The target is a barstar (barnase inhibitor) domain-containing protein.

Target sequence: MTNHVIINGNHIHDISSFYEEINRVFMAEEDWKIGCSLDAFNDLLYGGFGILNKTEQPVLIWTAIEKSKEALGYDATKAYYQQKIDAGPVFNTSFFEHKLTELMEGKGQTYFDIVIEIIAGHPEISLELQP

Starting antibody Fv, with heavy (HC) and light (LC) chains each numbered sequentially: VH: QVQLQQSGPRLVRPSQTLSLTCAISGDSSKTYLVLYSWIRQSPSRGLEWLGRTTLYFSGSNDYAVSVKSRITVNPDTSRNQFTLQLNSVTPEDTALYYCARQSDDTPSPLFVYWGQGTLVTVSS VL: QSALTQPASVSGSPGQSITISCTGTSSDIGRSDYVTWYQQHPDKAPKVLLYYVNERGSGVSSRFSGSKSGNTASLTISGLQAEDQADYHCSSVDSSGNVVFGGGTKLTVL

Predicted structure:
Amino acid sequence: MTNHVIINGNHIHDISSFYEEINRVFMAEEDWKIGCSLDAFNDLLYGGFGILNKTEQPVLIWTAIEKSKEALGYDATKAYYQQKIDAGPVFNTSFFEHKLTELMEGKGQTYFDIVIEIIAGHPEISLELQP
Amino acid sequence: QVQLQQSGPRLVRPSQTLSLTCAISGDSSKTYLVLYSWIRQSPSRGLEWLGRTTLYFSGSNDYAVSVKSRITVNPDTSRNQFTLQLNSVTPEDTALYYCARQSDDTPSPLFVYWGQGTLVTVSS
Amino acid sequence: QSALTQPASVSGSPGQSITISCTGTSSDIGRSDYVTWYQQHPDKAPKVLLYYVNERGSGVSSRFSGSKSGNTASLTISGLQAEDQADYHCSSVDSSGNVVFGGGTKLTVL
């Protein structure tokens, strides 16, 4: 019971609201929030702070998963890569152009797929996807 | 958690090559872009970014103009590490050298993970 | 050759607020909101405080805040505490995508 962490997929409509839901769920007892980045999400999953700091063998339950797949799907991912390309040399535009091309050819990962892969990289965390 | 561990000699003679290694443990993110940089610090210049590389994406090295003619940063994916080579050093290259990790998925470039630092003295 | 100019030192008493400035050019700070502040205690690597002008890094207190006007960025520390005694570095990105730093500011808490 206390090892269940529920991500409410109904709150997730885009990349920004994904991080809002993550902060609401994992950081409720903290007086700070993680940044809106995959790197910050990965750091959260190590369990050094937030709810995971107090949770042994956590089970992440992600509800309304099909809505989240759509919200973090092709369109959101395409826009994300285009935004990085448009920002210019501050970011590695060659990388993002490559990823955008792969995505448009049907070979690439969506933002949802990337998030899932990050969670899979933390074997102490169990992930349960629910409709 | 990501950790960066530095190694290399602490004394280098003028005109020689400064060579440092940064080993990465705890994470090797292939799903989103991570850049690895060398940054040095001296009392007279403060922090100075020298250059960066990717470990798992080819063709993406950038070097600071001030050292561009003398610097090479080499990724070594098989050992999960990267190196700094700075040729033709002078005493002005004496500094505390850091490796650092940057993620390009953030809204703004920033260095969250740093190595422990290596004080390199260039002297006869 | 610090691309960004910071005061060499500032001081304050516990409980007070202090501000550290970072002045660049229209090619870096004036060009974008890519402004990062680092805190560095003696014998330690820098730690992210703020990025994107005013976004707080992981574990960073709301006592730290940032702002930017024209070519000048500012770090404000409210409710000054003894543990805030450290060096503070600003950073930005120039028009070529290269990272630039300020010369650093030593904060003394009296």

Every structure and binding outcome here is a computed prediction, and nothing has been measured.

## Round 1: Three HC loops

HC Y32L/F57Q/S108F is predicted to be deleterious, so the starting design remains the current lead. In CDR-H1, L32 still touches target L38 and I118 but lacks the tyrosine's hydrogen bond to target D39. In CDR-H2, Q57 reaches only target F95, where F57 also meets S94 and H98. Position 108 in CDR-H3 only grazes the target either way. HC D104 also loses its bond to the target N92 backbone, and no single mutation can be blamed.

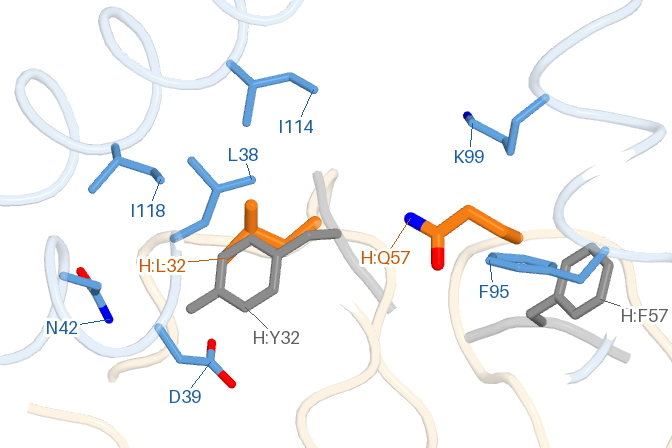
HC Y32L/F57Q near target L38, D39, F95 and I118, with old side chains gray, new ones orange and target residues blue. Here and below, any dashes link polar atoms that lie close in one sampled model; some don't hold up in repeat predictions, and the text doesn't count them.

## Round 2: Tyrosine at HC 105

With HC D105Y, the design is less likely to bind, by the model. This CDR-H3 aspartate hydrogen-bonds to the backbone of target L38 and D39, at the start of a helix, where exposed amides typically suit a carboxylate. Tyrosine loses those bonds and merely brushes target G35 and S37. Neighboring HC D104 and T106 lose hydrogen bonds too, suggesting a disturbance along the loop.

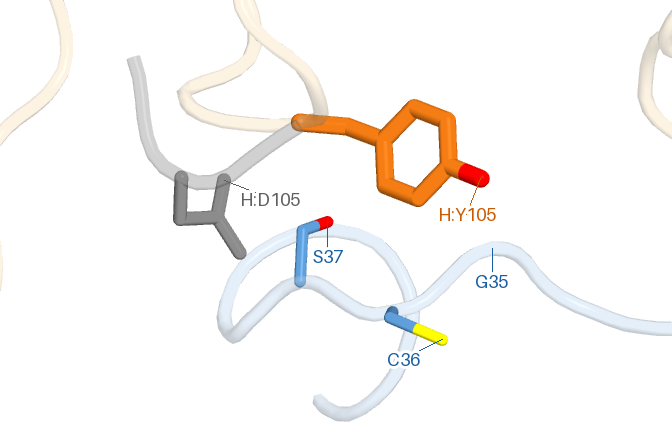
HC D105Y near target G35, C36 and S37, with the old binder laid onto the new pose.

## Round 3: Tryptophan at HC 105

HC D105W is predicted to be deleterious. Tryptophan lies against target S37 and Y80, and its backbone bonds to target K84. These contacts apparently cannot replace the aspartate's bonds to the helix, or the bond from HC D104 to target N92, which also disappears.

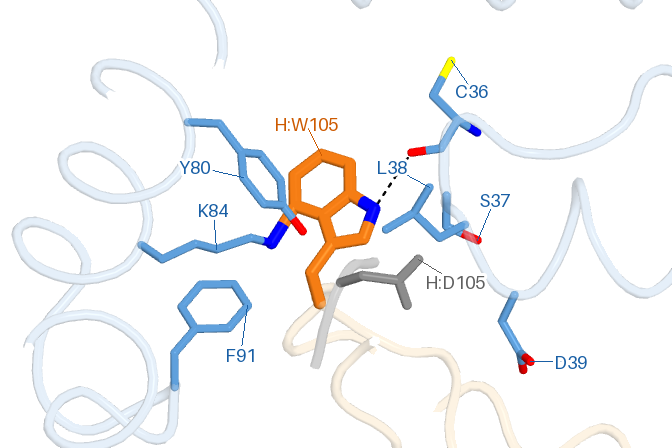
HC D105W among target S37, L38, D39, Y80 and K84.

## Round 4: Aspartate at HC 54

HC T54D makes the design more likely to bind, by the model, and enters the current lead. The CDR-H2 threonine hardly reaches target N92, whereas aspartate forms a hydrogen bond with it. Pairing a carboxylate with the asparagine amide plausibly explains the gain.

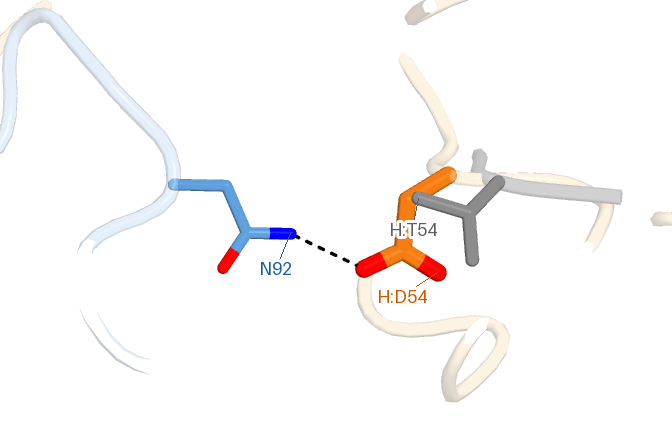
HC T54D beside target N92.

## Round 5: CDR-H1 and CDR-H3

The combination HC L33P/Q102R/V112N is predicted to be beneficial, and all three mutations carry forward. P33 in CDR-H1 keeps the leucine's contacts with target N92 and F95 and adds F96, consistent with proline's tendency to nestle against aromatic rings. In CDR-H3, Q102 only skims target V90, while the longer arginine donates a hydrogen bond to its backbone. Position 112 has no lasting contact before or after. Either new interaction could help, but their effects are not separated.

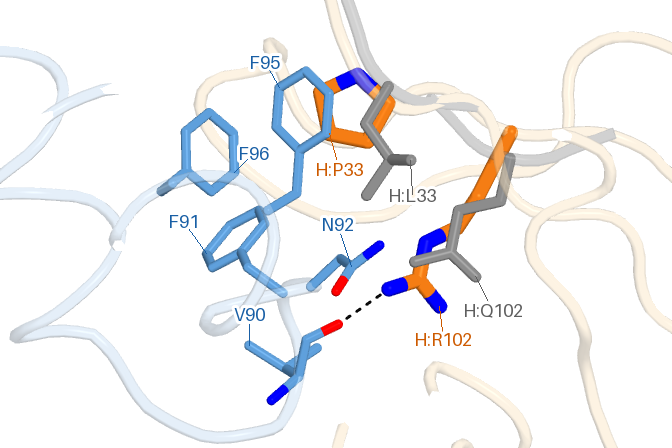
HC L33P/Q102R with target V90, N92, F95 and F96.

## Round 6: CDR-H3 and CDR-L2

HC S103R/D104T with LC S58M leaves the design far less likely to bind, by the model. HC R103 turns the serine's contact with target D39 into a salt bridge, and LC M58 reaches target F49 as well as W32. However, HC T104 keeps only the backbone bond to target K84, giving up the aspartate's contacts with F91 and F96 and its bond to the N92 backbone. That loss may outweigh the gains, though this round does not isolate it.

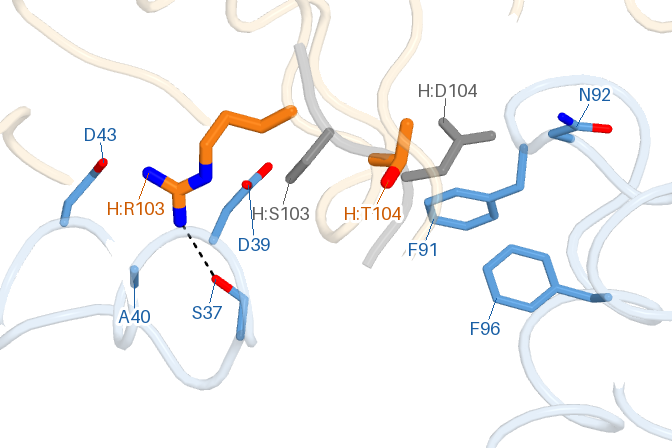
HC S103R/D104T near target D39, F91, N92 and F96.

## Round 7: HC 33, 57 and 105

HC P33L/F57N/D105E is predicted to be deleterious. Restoring leucine drops target F96, N57 retains only target F95, and HC R102 loses its bond to target V90. E105 preserves the aspartate's bonds to the helix and adds others to target Y80 and K84. Glutamate thus appears to fit, but its own effect is unknown.

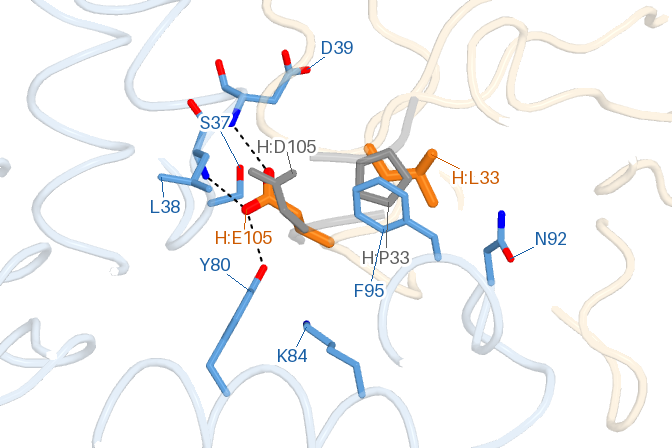
HC P33L/D105E with target L38, D39, Y80, K84, N92 and F95.

## Round 8: Proline at HC 56

By the model, the HC Y56P variant is less likely to bind. Neither residue makes steady contact from this CDR-H2 position. Yet HC F57 slips off target S94 and HC D105 stops resting against target L38, while HC D27 and P107 gain contacts. Proline may reshape the loop, though the contacts give no clear cause.

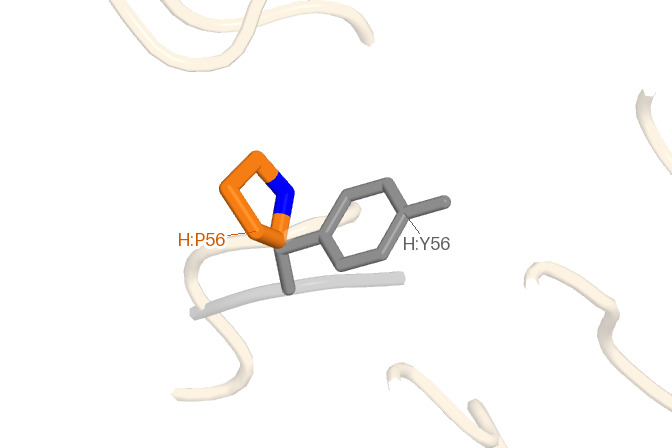
HC Y56P, with no target residue close enough to draw.

## Round 9: Lysine at HC 110

HC L110K is predicted to be beneficial and joins the current lead. Neither leucine nor lysine consistently touches the target from this CDR-H3 position, so contacts do not explain the gain.

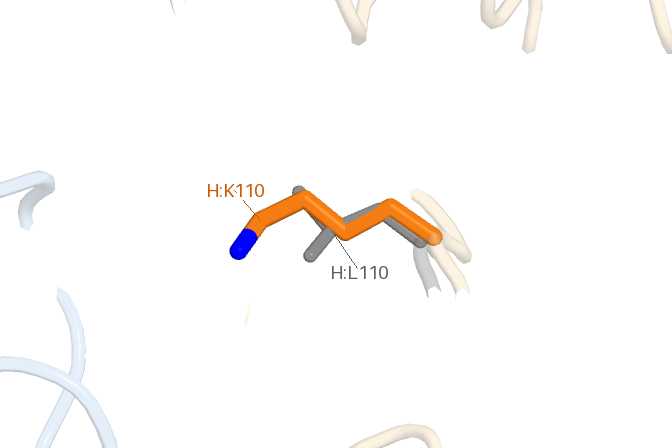
HC L110K, with no target residue within drawing range.

## Round 10: Tryptophan at HC 109

HC P109W is predicted to be strongly deleterious. Like proline, tryptophan rests on target V90, and it adds a hydrogen bond to that residue's backbone. Meanwhile HC R102 loses its own bond there, HC D104 loses its bond to target K84, and HC P33 parts from target N92. The compact, rigid proline probably holds CDR-H3 in a shape that supports these contacts.

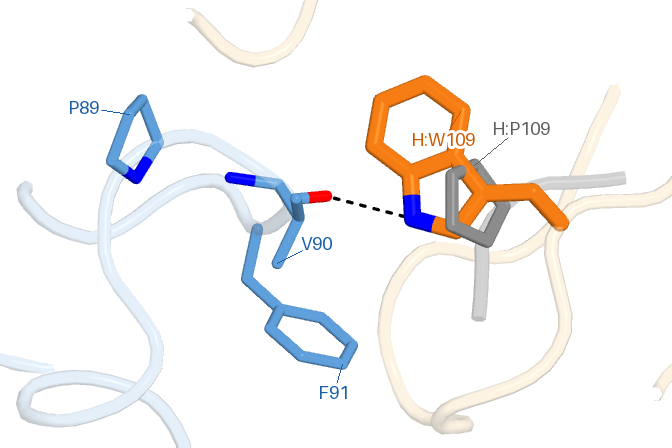
HC P109W beside target P89, V90 and F91.

## Round 11: Tyrosine at HC 57

HC F57Y is predicted to be neutral, and the current lead keeps phenylalanine. Tyrosine holds on to target F95 but loses S94 and H98, so those two contacts seem dispensable. Glutamine and asparagine show the same pattern in rounds 1 and 7, where the decline may instead reflect the missing ring or the accompanying mutations.

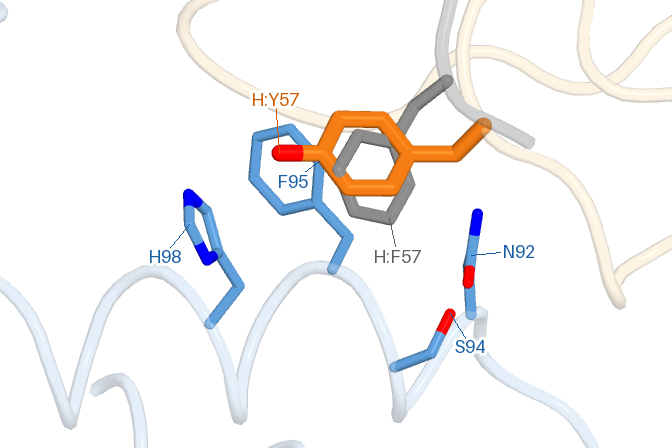
HC F57Y near target S94, F95 and H98.

## Round 12: Aspartate at HC 106

With HC T106D, the design is about as likely to bind, by the model, and the mutation is not kept. In CDR-H3, aspartate hydrogen-bonds to target S37 where threonine simply touches it, but brings a negative charge close to target D39. HC D105 trades its bond to the D39 backbone for bonds to target Y80 and K84. Gains and losses seem to cancel.

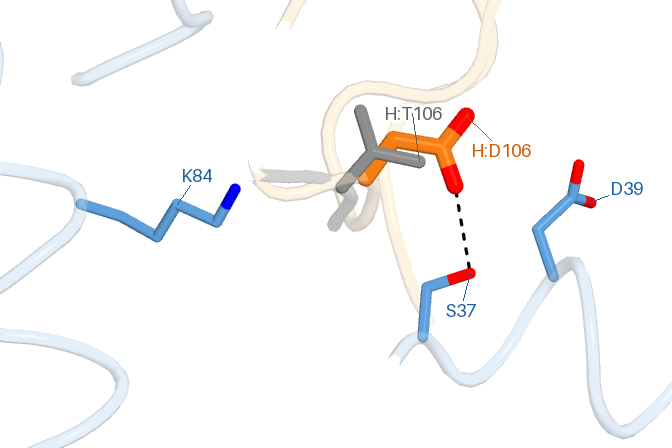
HC T106D with target S37, D39 and K84.

## Round 13: Leucine at HC 104

HC D104L makes the design far less likely to bind, by the model. The aspartate sits against target F91 and F96, bonds to the N92 backbone and engages K84 through its own backbone. The leucine variant cannot be placed reliably on the target, so its contacts are unknown. Since a leucine side chain cannot hydrogen-bond, the result suggests that this site needs polarity despite its aromatic surroundings.

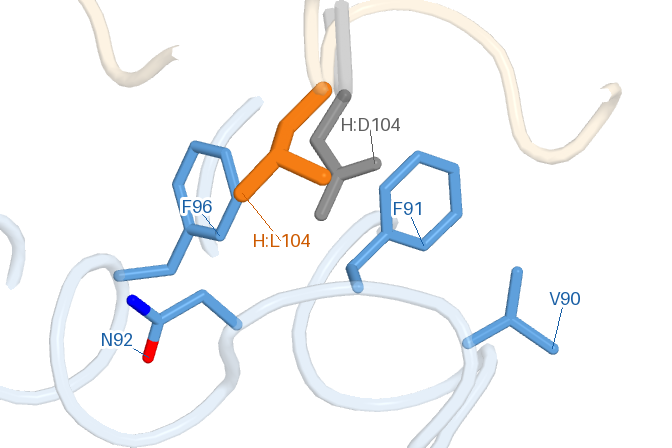
HC D104L with target V90, F91, N92 and F96.

## Round 14: Isoleucine at HC 105

HC D105I is predicted to be strongly deleterious. Isoleucine touches target L38 and Y80 but makes no bonds to the helix backbone, and HC T31 loses target I114. As with tyrosine and tryptophan, the missing carboxylate is the likely cause, although the contacts do not clearly explain the steeper drop.

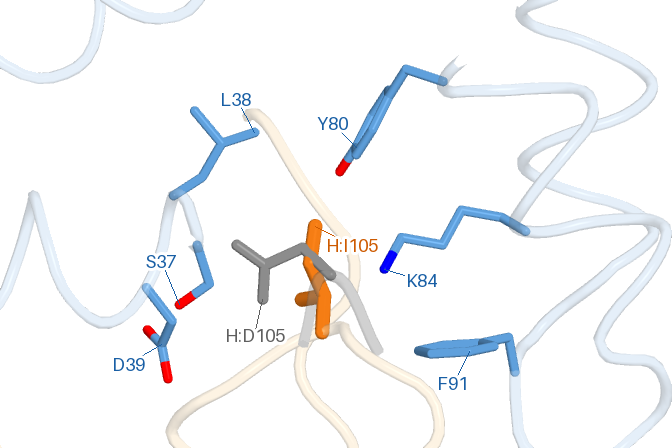
HC D105I among target S37, L38, D39 and Y80.

## The final design and what the target favors

The best design carries HC L33P/T54D/Q102R/L110K/V112N and an unchanged LC. By the model, it is far more likely to bind than the starting design, and its interface is predicted with confidence.

Final sequence: VH: QVQLQQSGPRLVRPSQTLSLTCAISGDSSKTYPVLYSWIRQSPSRGLEWLGRTDLYFSGSNDYAVSVKSRITVNPDTSRNQFTLQLNSVTPEDTALYYCARRSDDTPSPKFNYWGQGTLVTVSS VL: QSALTQPASVSGSPGQSITISCTGTSSDIGRSDYVTWYQQHPDKAPKVLLYYVNERGSGVSSRFSGSKSGNTASLTISGLQAEDQADYHCSSVDSSGNVVFGGGTKLTVL

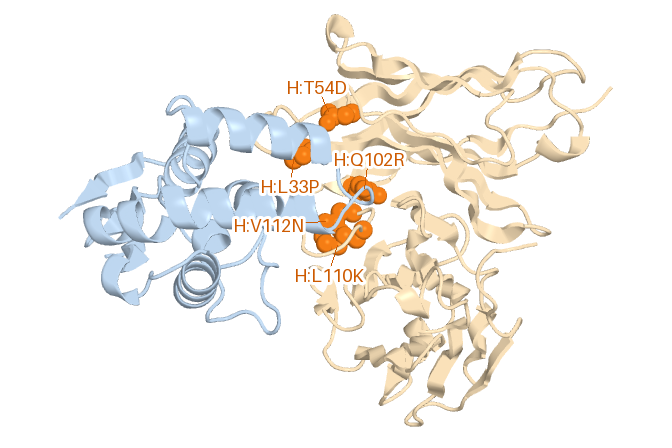
The final complex, with the target pale blue, the binder pale orange and side chains that differ from the start as orange spheres.

The predictions favor two aspartates in CDR-H3: HC D104 against target F91, N92 and F96, and HC D105 on the backbone of target L38 and D39. Target D39 also takes a salt bridge from HC R101 and a hydrogen bond from HC Y32.

Along target V90 to F96, they favor a hydrogen-bond acceptor at HC 54, proline at HC 109, and phenylalanine or tyrosine at HC 57. HC P33 and R102 are supported as a set with N112, and HC K110 is favored without steady contact. LC Y34 and V93 add nonpolar contact around target V90.

The predictions argue against leucine at HC 104, aromatic or aliphatic replacements at HC 105, tryptophan at HC 109 and proline at HC 56. Added contacts seldom pay off in these models when they cost CDR-H3 its existing hydrogen bonds.